Side-chain edits in a minibinder against a DUF5615 domain-containing protein

The site considered here, on a DUF5615 domain-containing protein from Chloroflexota, combines an exposed strand edge, a cluster of arginines and a neighboring nonpolar patch. A binder must satisfy backbone hydrogen-bonding groups while accommodating side chains that are charged at the tip but hydrocarbon along the stem. All structures and effects described below are model predictions, and none has been tested by experiment.

Target sequence: MILLDHCVPRRYLRLLHEWGYDATLITEHIPADAPDRDVIALAIKLGAPLLTADLDFANILDYPPSDYGGIVVIRYEIQHEAEIDQTLQSALDDLYRDDLRGALVIVASGRYRVRR

Starting binder, 65 residues: QEYDDYYVFRLGEKIVFVRRRKGQLEIIKIEGEGPVSPEEVLKEIEEFDKEFSKIFGDKLVPPLQ

Modelled complex:
Amino acid sequence: MILLDHCVPRRYLRLLHEWGYDATLITEHIPADAPDRDVIALAIKLGAPLLTADLDFANILDYPPSDYGGIVVIRYEIQHEAEIDQTLQSALDDLYRDDLRGALVIVASGRYRVRR
Amino acid sequence: QEYDDYYVFRLGEKIVFVRRRKGQLEIIKIEGEGPVSPEEVLKEIEEFDKEFSKIFGDKLVPPLQ
Repeated sequence: MILLDHCVPRRYLRLLHEWGYDATLITEHIPADAPDRDVIALAIKLGAPLLTADLDFANILDYPPSDYGGIVVIRYEIQHEAEIDQTLQSALDDLYRDDLRGALVIVASGRYRVRR
Repeated sequence: QEYDDYYVFRLGEKIVFVRRRKGQLEIIKIEGEGPVSPEEVLKEIEEFDKEFSKIFGDKLVPPLQ
């Protein structure tokens, strides 16, 4: 199950389901204006990968990847949306076999990096 | 702390998979036909890491404050 942060375009919930992933909106569990600490606490509690467009989560000093079930950060740009979608799908398909636990994934247009 | 990095990027009609471990780069997979230039691979990784440095640099507030 992938947790979608509130800053992620809602269409990604539909896309993730179409790609065969179980996904849920974080706002089904906590308020939309909840602080980042509550978002992180929920992800830890559920052992769930977090999908976000908030670049603060890419800061490994604040959010050490080993503490989480996975952090996937999209560098979202409307002008490259289709390529970013394809790149995200590729990243998730690749990592599905290797487990997202402890990984920080940064997805950009046409490329992604996994740090463990 | 040292991290293992794994990069995937499109290079022409190919998809290149690269691992960085202890500062050493290794191409682990190429999807597509034909050879890849090691110089082009290095260039793509350097550009990605520059983008990543921008993300961290733009977001650096002292984390211990």

In the starting model, the binder's first strand pairs with the target, with backbone hydrogen bonds from D4, Y6, V8 and R10 to target R116, V114, Y112 and G110, respectively. The binder's helix lies alongside, presenting F48, D49, E51, F52, I55 and F56. Each round edits the best design so far, called the reference, and is compared with it. Residues belong to the binder unless marked as the target's.

Round 1. Together, D5A in the first strand, F52V in the helix and P63V in the terminal loop are predicted to disfavor binding. D5 salt-bridges to target R115 and lies against target R113, whereas alanine only grazes the strand. V52 still reaches target I106, and position 63 loses a marginal contact. The N-terminus also rearranges, costing D4 its backbone hydrogen bond to target R116. Lost charge pairing and a smaller nonpolar side chain are both plausible causes. The starting design remains the reference.

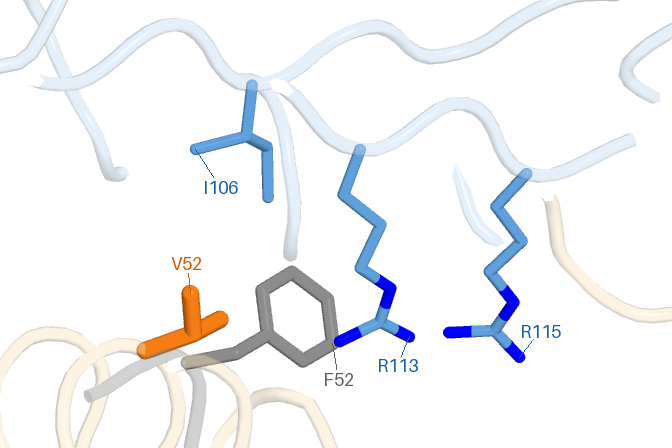
F52V near target I106, R113 and R115, with the old side chain in gray, the new one in orange and target residues in blue. The close-ups each come from a single predicted structure, whose polar contacts are dashed; the discussion ignores those that don't recur across predictions.

Round 2. When K59E is modeled in the loop after the helix, the stability of the complex is essentially unaffected. The lysine only brushes target N59, and the glutamate finds no lasting partner. Reversing a charge appears to matter little when neither side chain is engaged. The edit is not retained.

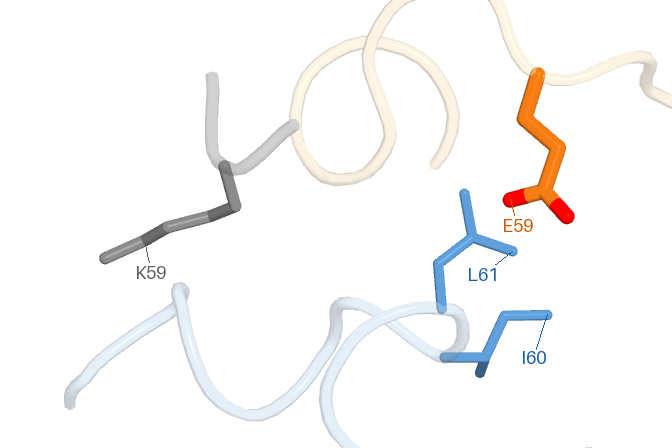
K59E near target I60 and L61, with the old binder superposed on the new pose.

Round 3. The helix edit E51W severely compromises predicted affinity. E51 both rests against target R75 and forms a salt bridge with it. Tryptophan stays against that arginine and also reaches target A108, but cannot pair with the charge, and Y3 and D5 each give up some contact. The added nonpolar surface seems a poor substitute for a carboxylate, and the reference stands.

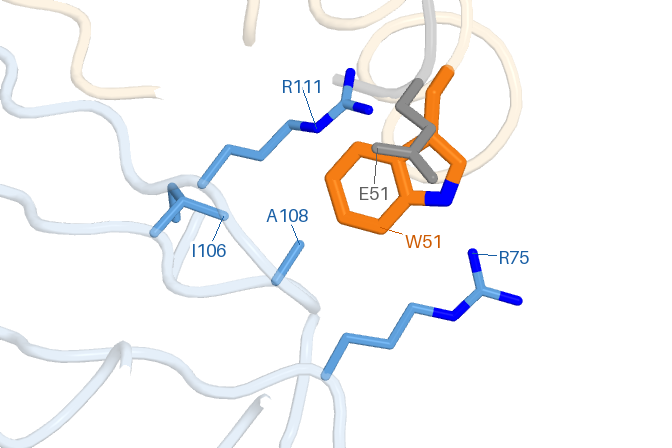
E51W with target R75, I106, A108 and R111.

Round 4. Relative to the reference, Y6L in the first strand is predicted to bind better. Tyrosine hydrogen-bonds to target D94 and sits against target V114. Leucine gives up the D94 interaction but keeps both the side-chain contact and the backbone hydrogen bond with V114. No new contact explains the gain, although a compact aliphatic group may fit more easily beside the valine. This design becomes the reference.

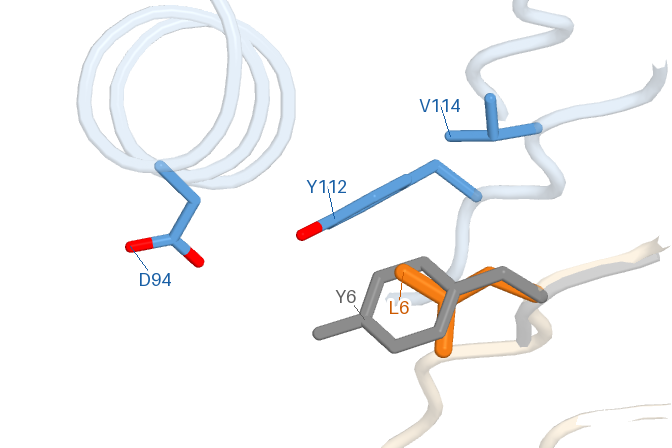
Y6L with target D94, Y112 and V114.

Round 5. For F17Y in the second strand, D49N in the helix and K59E in the following loop, the prediction is a gain in affinity. Residue 17 stays at the fringe of target D94 and Y112. Position 49 exchanges its salt bridge with target R113 for a hydrogen bond, while the previously unengaged position 59 now salt-bridges to target R113 and R115. F52 gains contact with target A108, and F56 leaves target A58. Since K59E alone is neutral in round 2, its new pairing may depend on the other changes, perhaps because neutral N49 leaves R113 more available. No single edit can be credited, and all three are carried into the new reference.

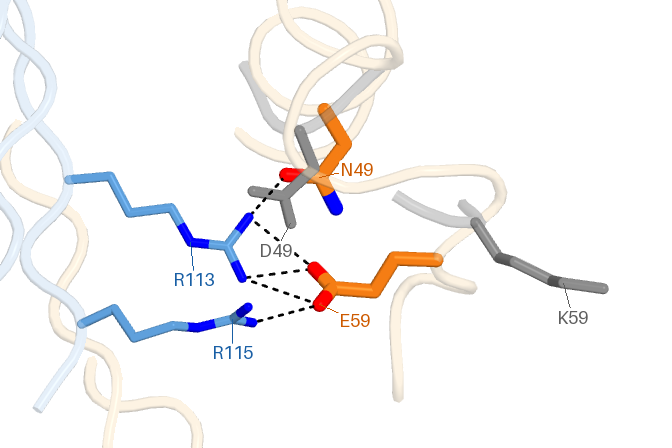
K59E and D49N with target R113 and R115, with the old binder superposed on the new pose.

Round 6. If E51Y and I55F in the helix and E59D in the loop are made together, binding is expected to be much poorer. Tyrosine lies against target R75 but lacks the salt bridges that E51 makes in the reference to target R75 and R111. F55 adds target L55 to its contact with target A58. D59 loses hold of target R113 and R115, perhaps for lack of reach, although neighboring D58 picks up R113. The loss of these charge pairs is a likely cause, and the edits are discarded.

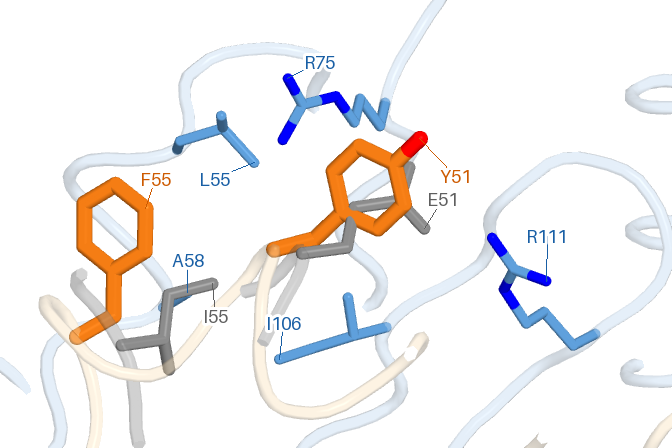
I55F and E51Y with target L55, A58, R75, I106 and R111.

Round 7. D5Y, within the binder's pairing strand, is predicted to disfavor binding. The aspartate salt-bridges to target R113 and R115, whereas tyrosine merely lies against them. E59 also loses its bridge to R115, and F52 its contact with target A108. An aromatic ring can associate with arginine, but this closely spaced pair appears better served by a negative charge. The reference is unchanged.

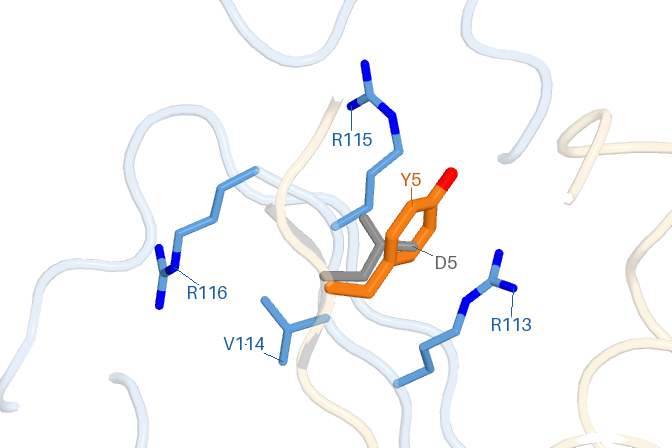
D5Y with target R113, V114, R115 and R116.

Round 8. When V8W in the first strand is modeled with F48S and F52V in the helix, the complex is strongly destabilized. Tryptophan keeps the backbone hydrogen bond to target Y112 and spreads over target T87, S90, G110 and R111. Serine, however, scarcely reaches the surface that F48 covers, formed by target I106 and R111 to R113. V52 touches target R113 in place of target L55, R75, I106 and A108. Extra bulk on the strand does not appear to offset stripping the helix of these rings, and none of the edits is kept.

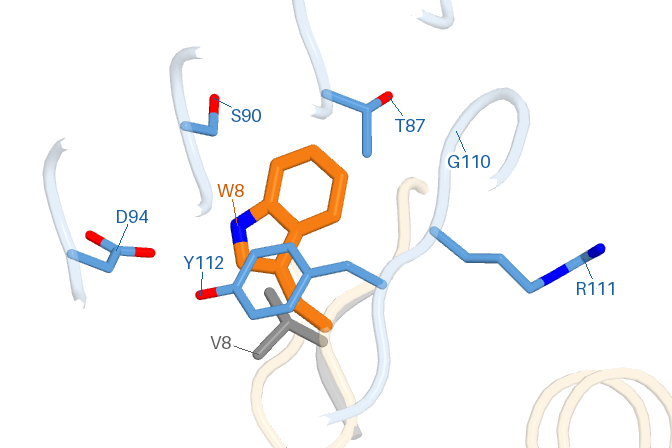
V8W with target T87, S90, D94, G110, R111 and Y112.

Round 9. The combination of Y3A in the N-terminal loop, R20F in the second strand and F48L in the helix greatly compromises predicted affinity. Alanine abandons target I60 and R115, and leucine retains only target R111 among the partners of F48. R20F removes a positive charge near target R113, which could be helpful, but adds no contact. The binder shifts on the target, and D5 loses its bridge to R115. Reduced coverage at positions 3 and 48 probably outweighs any relief of repulsion. The reference stands.

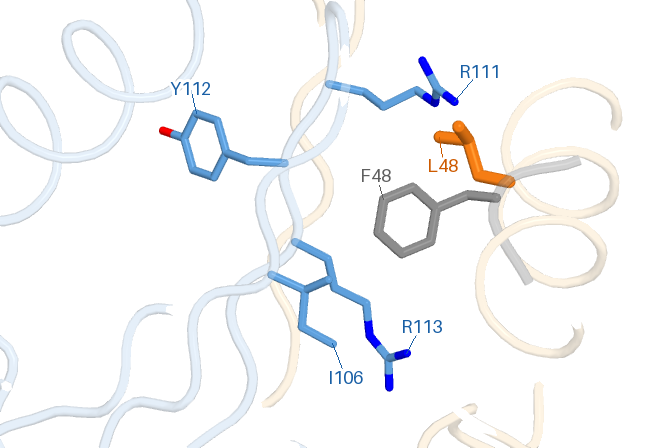
F48L with target I106, R111, Y112 and R113.

Round 10. Compared with the reference, a design with Y3E in the N-terminal loop, D5Y in the first strand and L25Q in the third is predicted to bind worse. E3 gains a salt bridge to target R115 but leaves target I60. Y5 hydrogen-bonds to R115 in place of the aspartate's charge pairs, and E59 loses its bridges to target R113 and R115. Position 25 stays off the interface. Supplying an acid at position 3 thus does not seem to rescue D5Y, and the design is set aside.

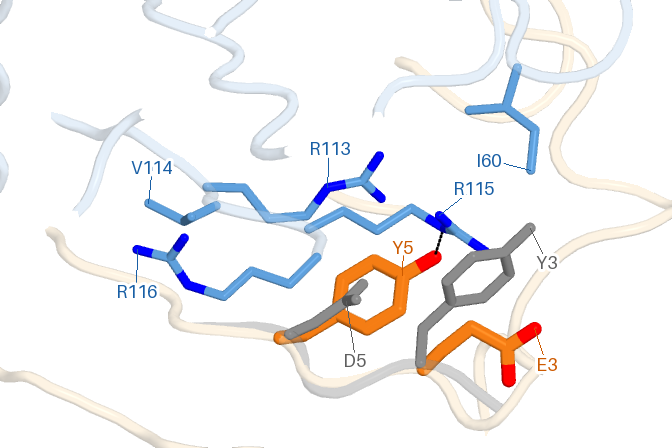
D5Y and Y3E with target I60, R113, V114, R115 and R116.

Round 11. For E44A and I45V in the helix with P62S in the terminal loop, the model points to a loss in affinity. None of these positions holds a persistent contact with the target before or after editing, so the interface offers no explanation. An effect on the binder's own packing or loop rigidity is possible. The edits are not adopted.

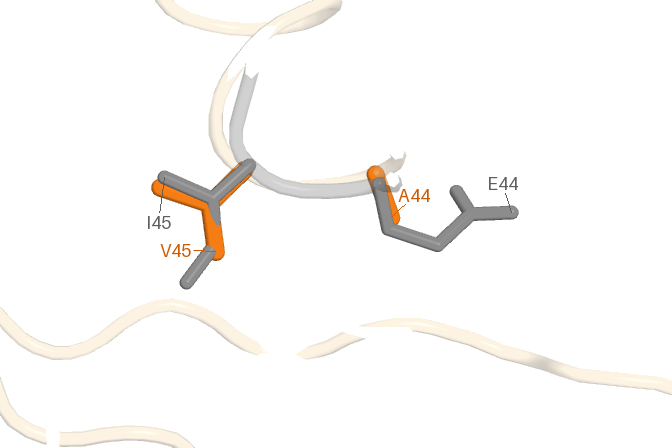
E44A and I45V, with no target residue near enough to be drawn.

Round 12. If F48H is made in the helix, binding is expected to be far poorer. Phenylalanine spans target I106, R111, Y112 and R113, while histidine touches only R111. This edit isolates the position and agrees with the reduced coverage of serine and leucine in rounds 8 and 9. A broad, nonpolar ring appears to suit this surface better than a smaller or more polar group. The reference keeps F48.

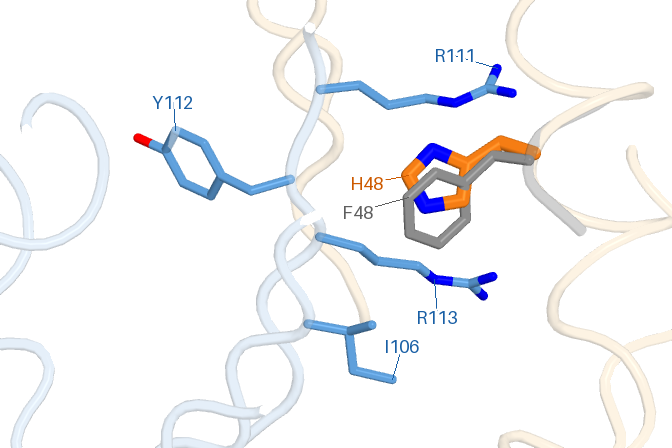
F48H with target I106, R111, Y112 and R113.

Round 13. Y3D in the N-terminal loop, V8I in the first strand and F56V in the helix are jointly predicted to disfavor binding strongly. D3 loses the tyrosine's contacts without finding a salt bridge, while I8 preserves the interactions with target Y112. In the reference, F56 lies across target I106, R113 and R115; valine instead meets target N59 and I60. The bridge from D5 to R115 also disappears. The removed rings are likelier causes than the conservative strand edit, and nothing is carried forward.

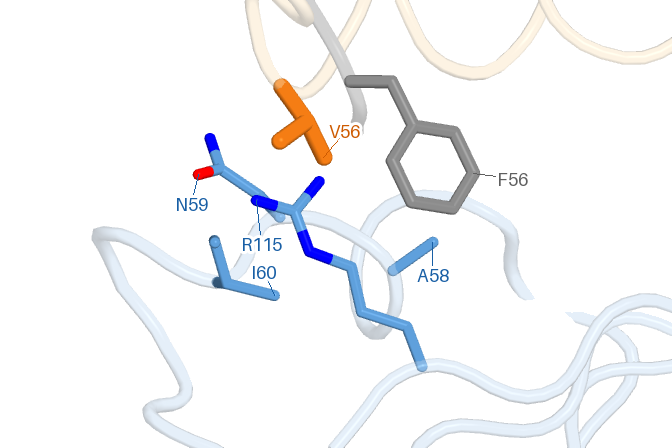
F56V with target A58, N59, I60 and R115, with the old binder superposed on the new pose.

Round 14. When L6K in the first strand is modeled with F52V and I55M in the helix, the complex is destabilized. Lysine keeps the backbone bond to target V114 and forms a salt bridge with target D94. V52 retains only target I106 from the patch under F52, and M55 reaches target R75 instead of A58. The binder settles differently, with F48 leaving I106. As in round 4, a polar link to D94 does not accompany the better design, though here the helix edits may be responsible. The reference stands.

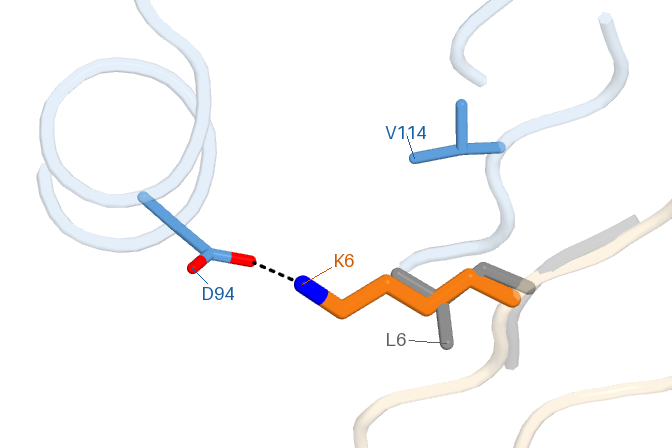
L6K with target D94 and V114.

Round 15. The edits Y3I in the N-terminal loop, D5Q in the first strand and E59W after the helix sharply compromise predicted affinity. I3 keeps target R115 but loses target I60, which W59 now contacts. Glutamine offers a hydrogen bond to target R113, yet neither it nor tryptophan can replace the salt bridges to R113 and R115. Removing both acids probably leaves these arginines poorly compensated. The edits are dropped.

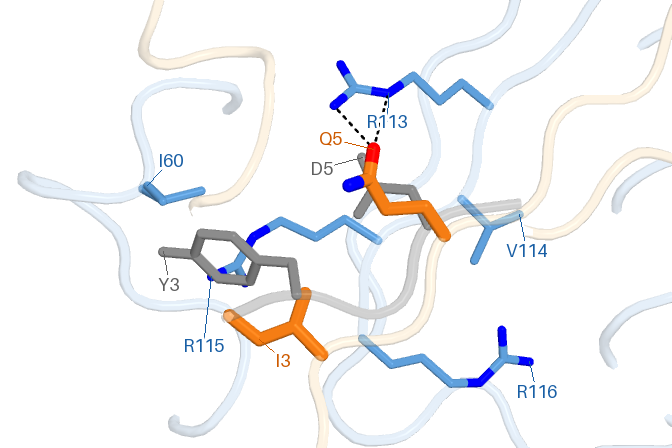
D5Q and Y3I with target I60, R113, V114, R115 and R116.

Round 16. Relative to the reference, Y3R in the N-terminal loop with D5S in the first strand and F56L in the helix is predicted to bind much worse. R3 makes no lasting contact and adds positive charge to a basic neighborhood. Serine replaces the charge pairs of D5 with a hydrogen bond to target R113. Leucine retains target I106 and R113 but not R115. All three edits withdraw an interaction from target R115, which may account for the large loss. The reference is unchanged.

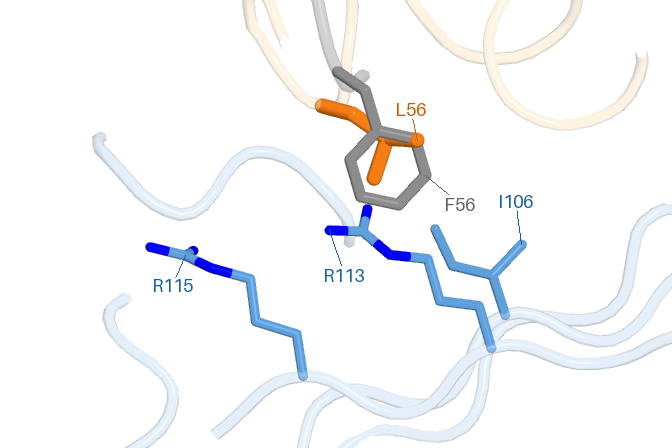
F56L with target I106, R113 and R115.

Round 17. For E51N in the helix, the prediction is a large loss in affinity. The shorter, neutral asparagine only skims target R75 and forms no salt bridge to it or to target R111; Y3 also leaves target I60. Because tryptophan and tyrosine lack this pairing too, glutamate's charge and reach appear to matter more than bulk or polarity alone, despite the nearby negative charge of target E77. E51 is retained.

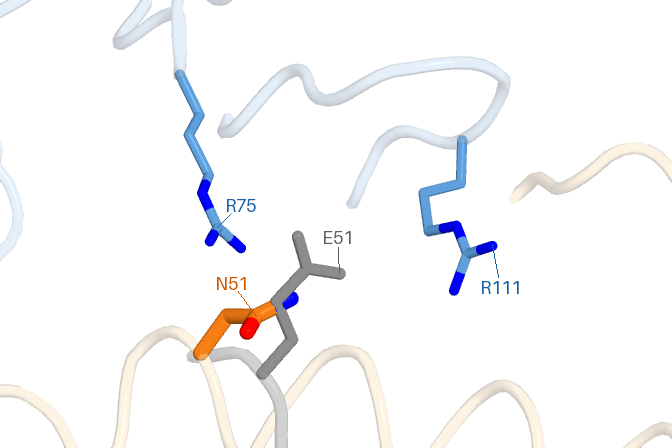
E51N with target R75 and R111.

Round 18. If D5E in the first strand, Y17D in the second and F56R in the helix are combined, binding is expected to be poorer. E5 rests against target R115 without forming the aspartate's salt bridges, and D17 loses marginal contacts with target D94 and Y112. R56 leaves the site of F56, plausibly repelled by target R113 and R115, and just brushes target I60. The binder is displaced, with Y3 moving to target V114 and R116. Keeping the charge at position 5 does not preserve its pairing in this context, and the design is not adopted.

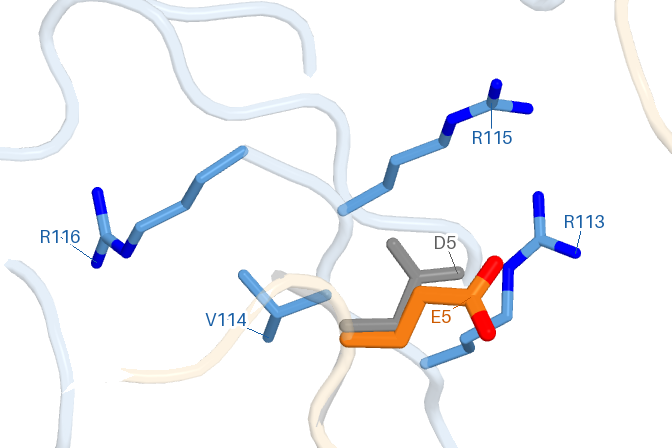
D5E with target R113, V114, R115 and R116.

Round 19. D4E and V8W in the first strand, together with E51Y in the helix, are predicted to disfavor binding heavily. The model cannot place this binder reliably, so its new contacts cannot be interpreted. In the reference, D4 and V8 make backbone hydrogen bonds to target R116 and Y112, and E51 pairs with target R75 and R111. Losing that glutamate is consistent with earlier rounds, but the strand edits may also contribute. The reference stands.

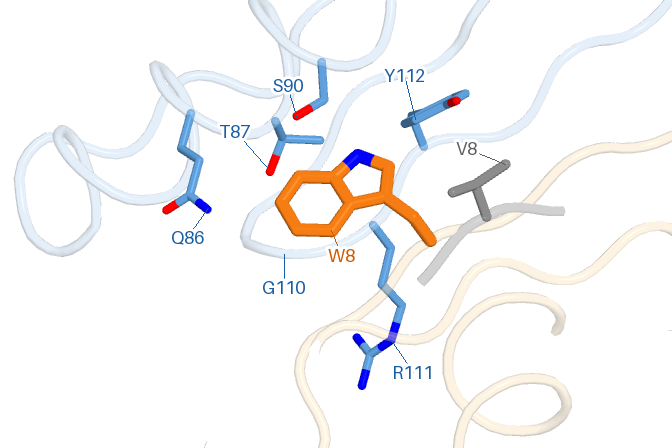
V8W with target Q86, T87, S90, G110, R111 and Y112.

The best design overall is that of round 5, carrying Y6L, F17Y, D49N and K59E. It is predicted to bind far better than the starting design, and its interface is modeled with confidence.

Final binder: QEYDDLYVFRLGEKIVYVRRRKGQLEIIKIEGEGPVSPEEVLKEIEEFNKEFSKIFGDELVPPLQ

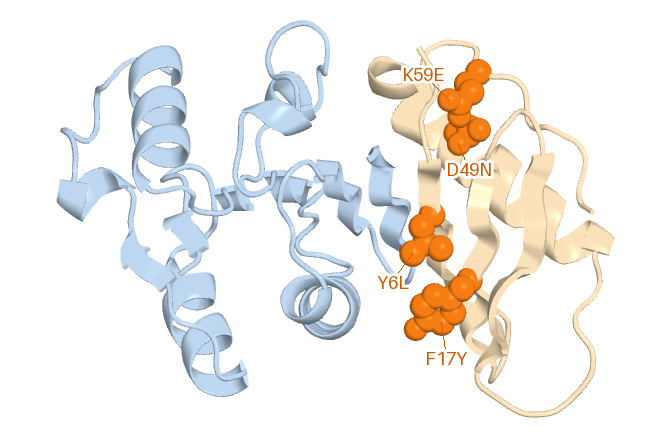
The whole final complex, with the target in pale blue, the binder in pale orange and side chains that differ from the start as orange spheres.

For this target, the predictions favor a binder strand that pairs through positions 4, 6, 8 and 10 with target G110 to R116, with leucine preferred to tyrosine at position 6. Around that strand, Y7 and F9 lie against target R113 and R111, and R10 pairs with target E83. The target's arginines are best met by well-placed acids: glutamate at 51 for R75 and R111, and aspartate at 5 for R113 and R115. The latter pair is also served by E59, favored in the design that has N49 and Y17.

The predictions also favor broad nonpolar rings over target I106 and the surrounding arginine stems. The evidence is direct for F48, while support for F52, F56 and the loop residue Y3 comes only from combined edits. The changes to avoid are neutralizing positions 5 or 51, shrinking these aromatic side chains or making them polar, and probably adding positive charge near the arginine cluster. Extra contact from a bulky residue is not, by itself, a sign of better predicted binding.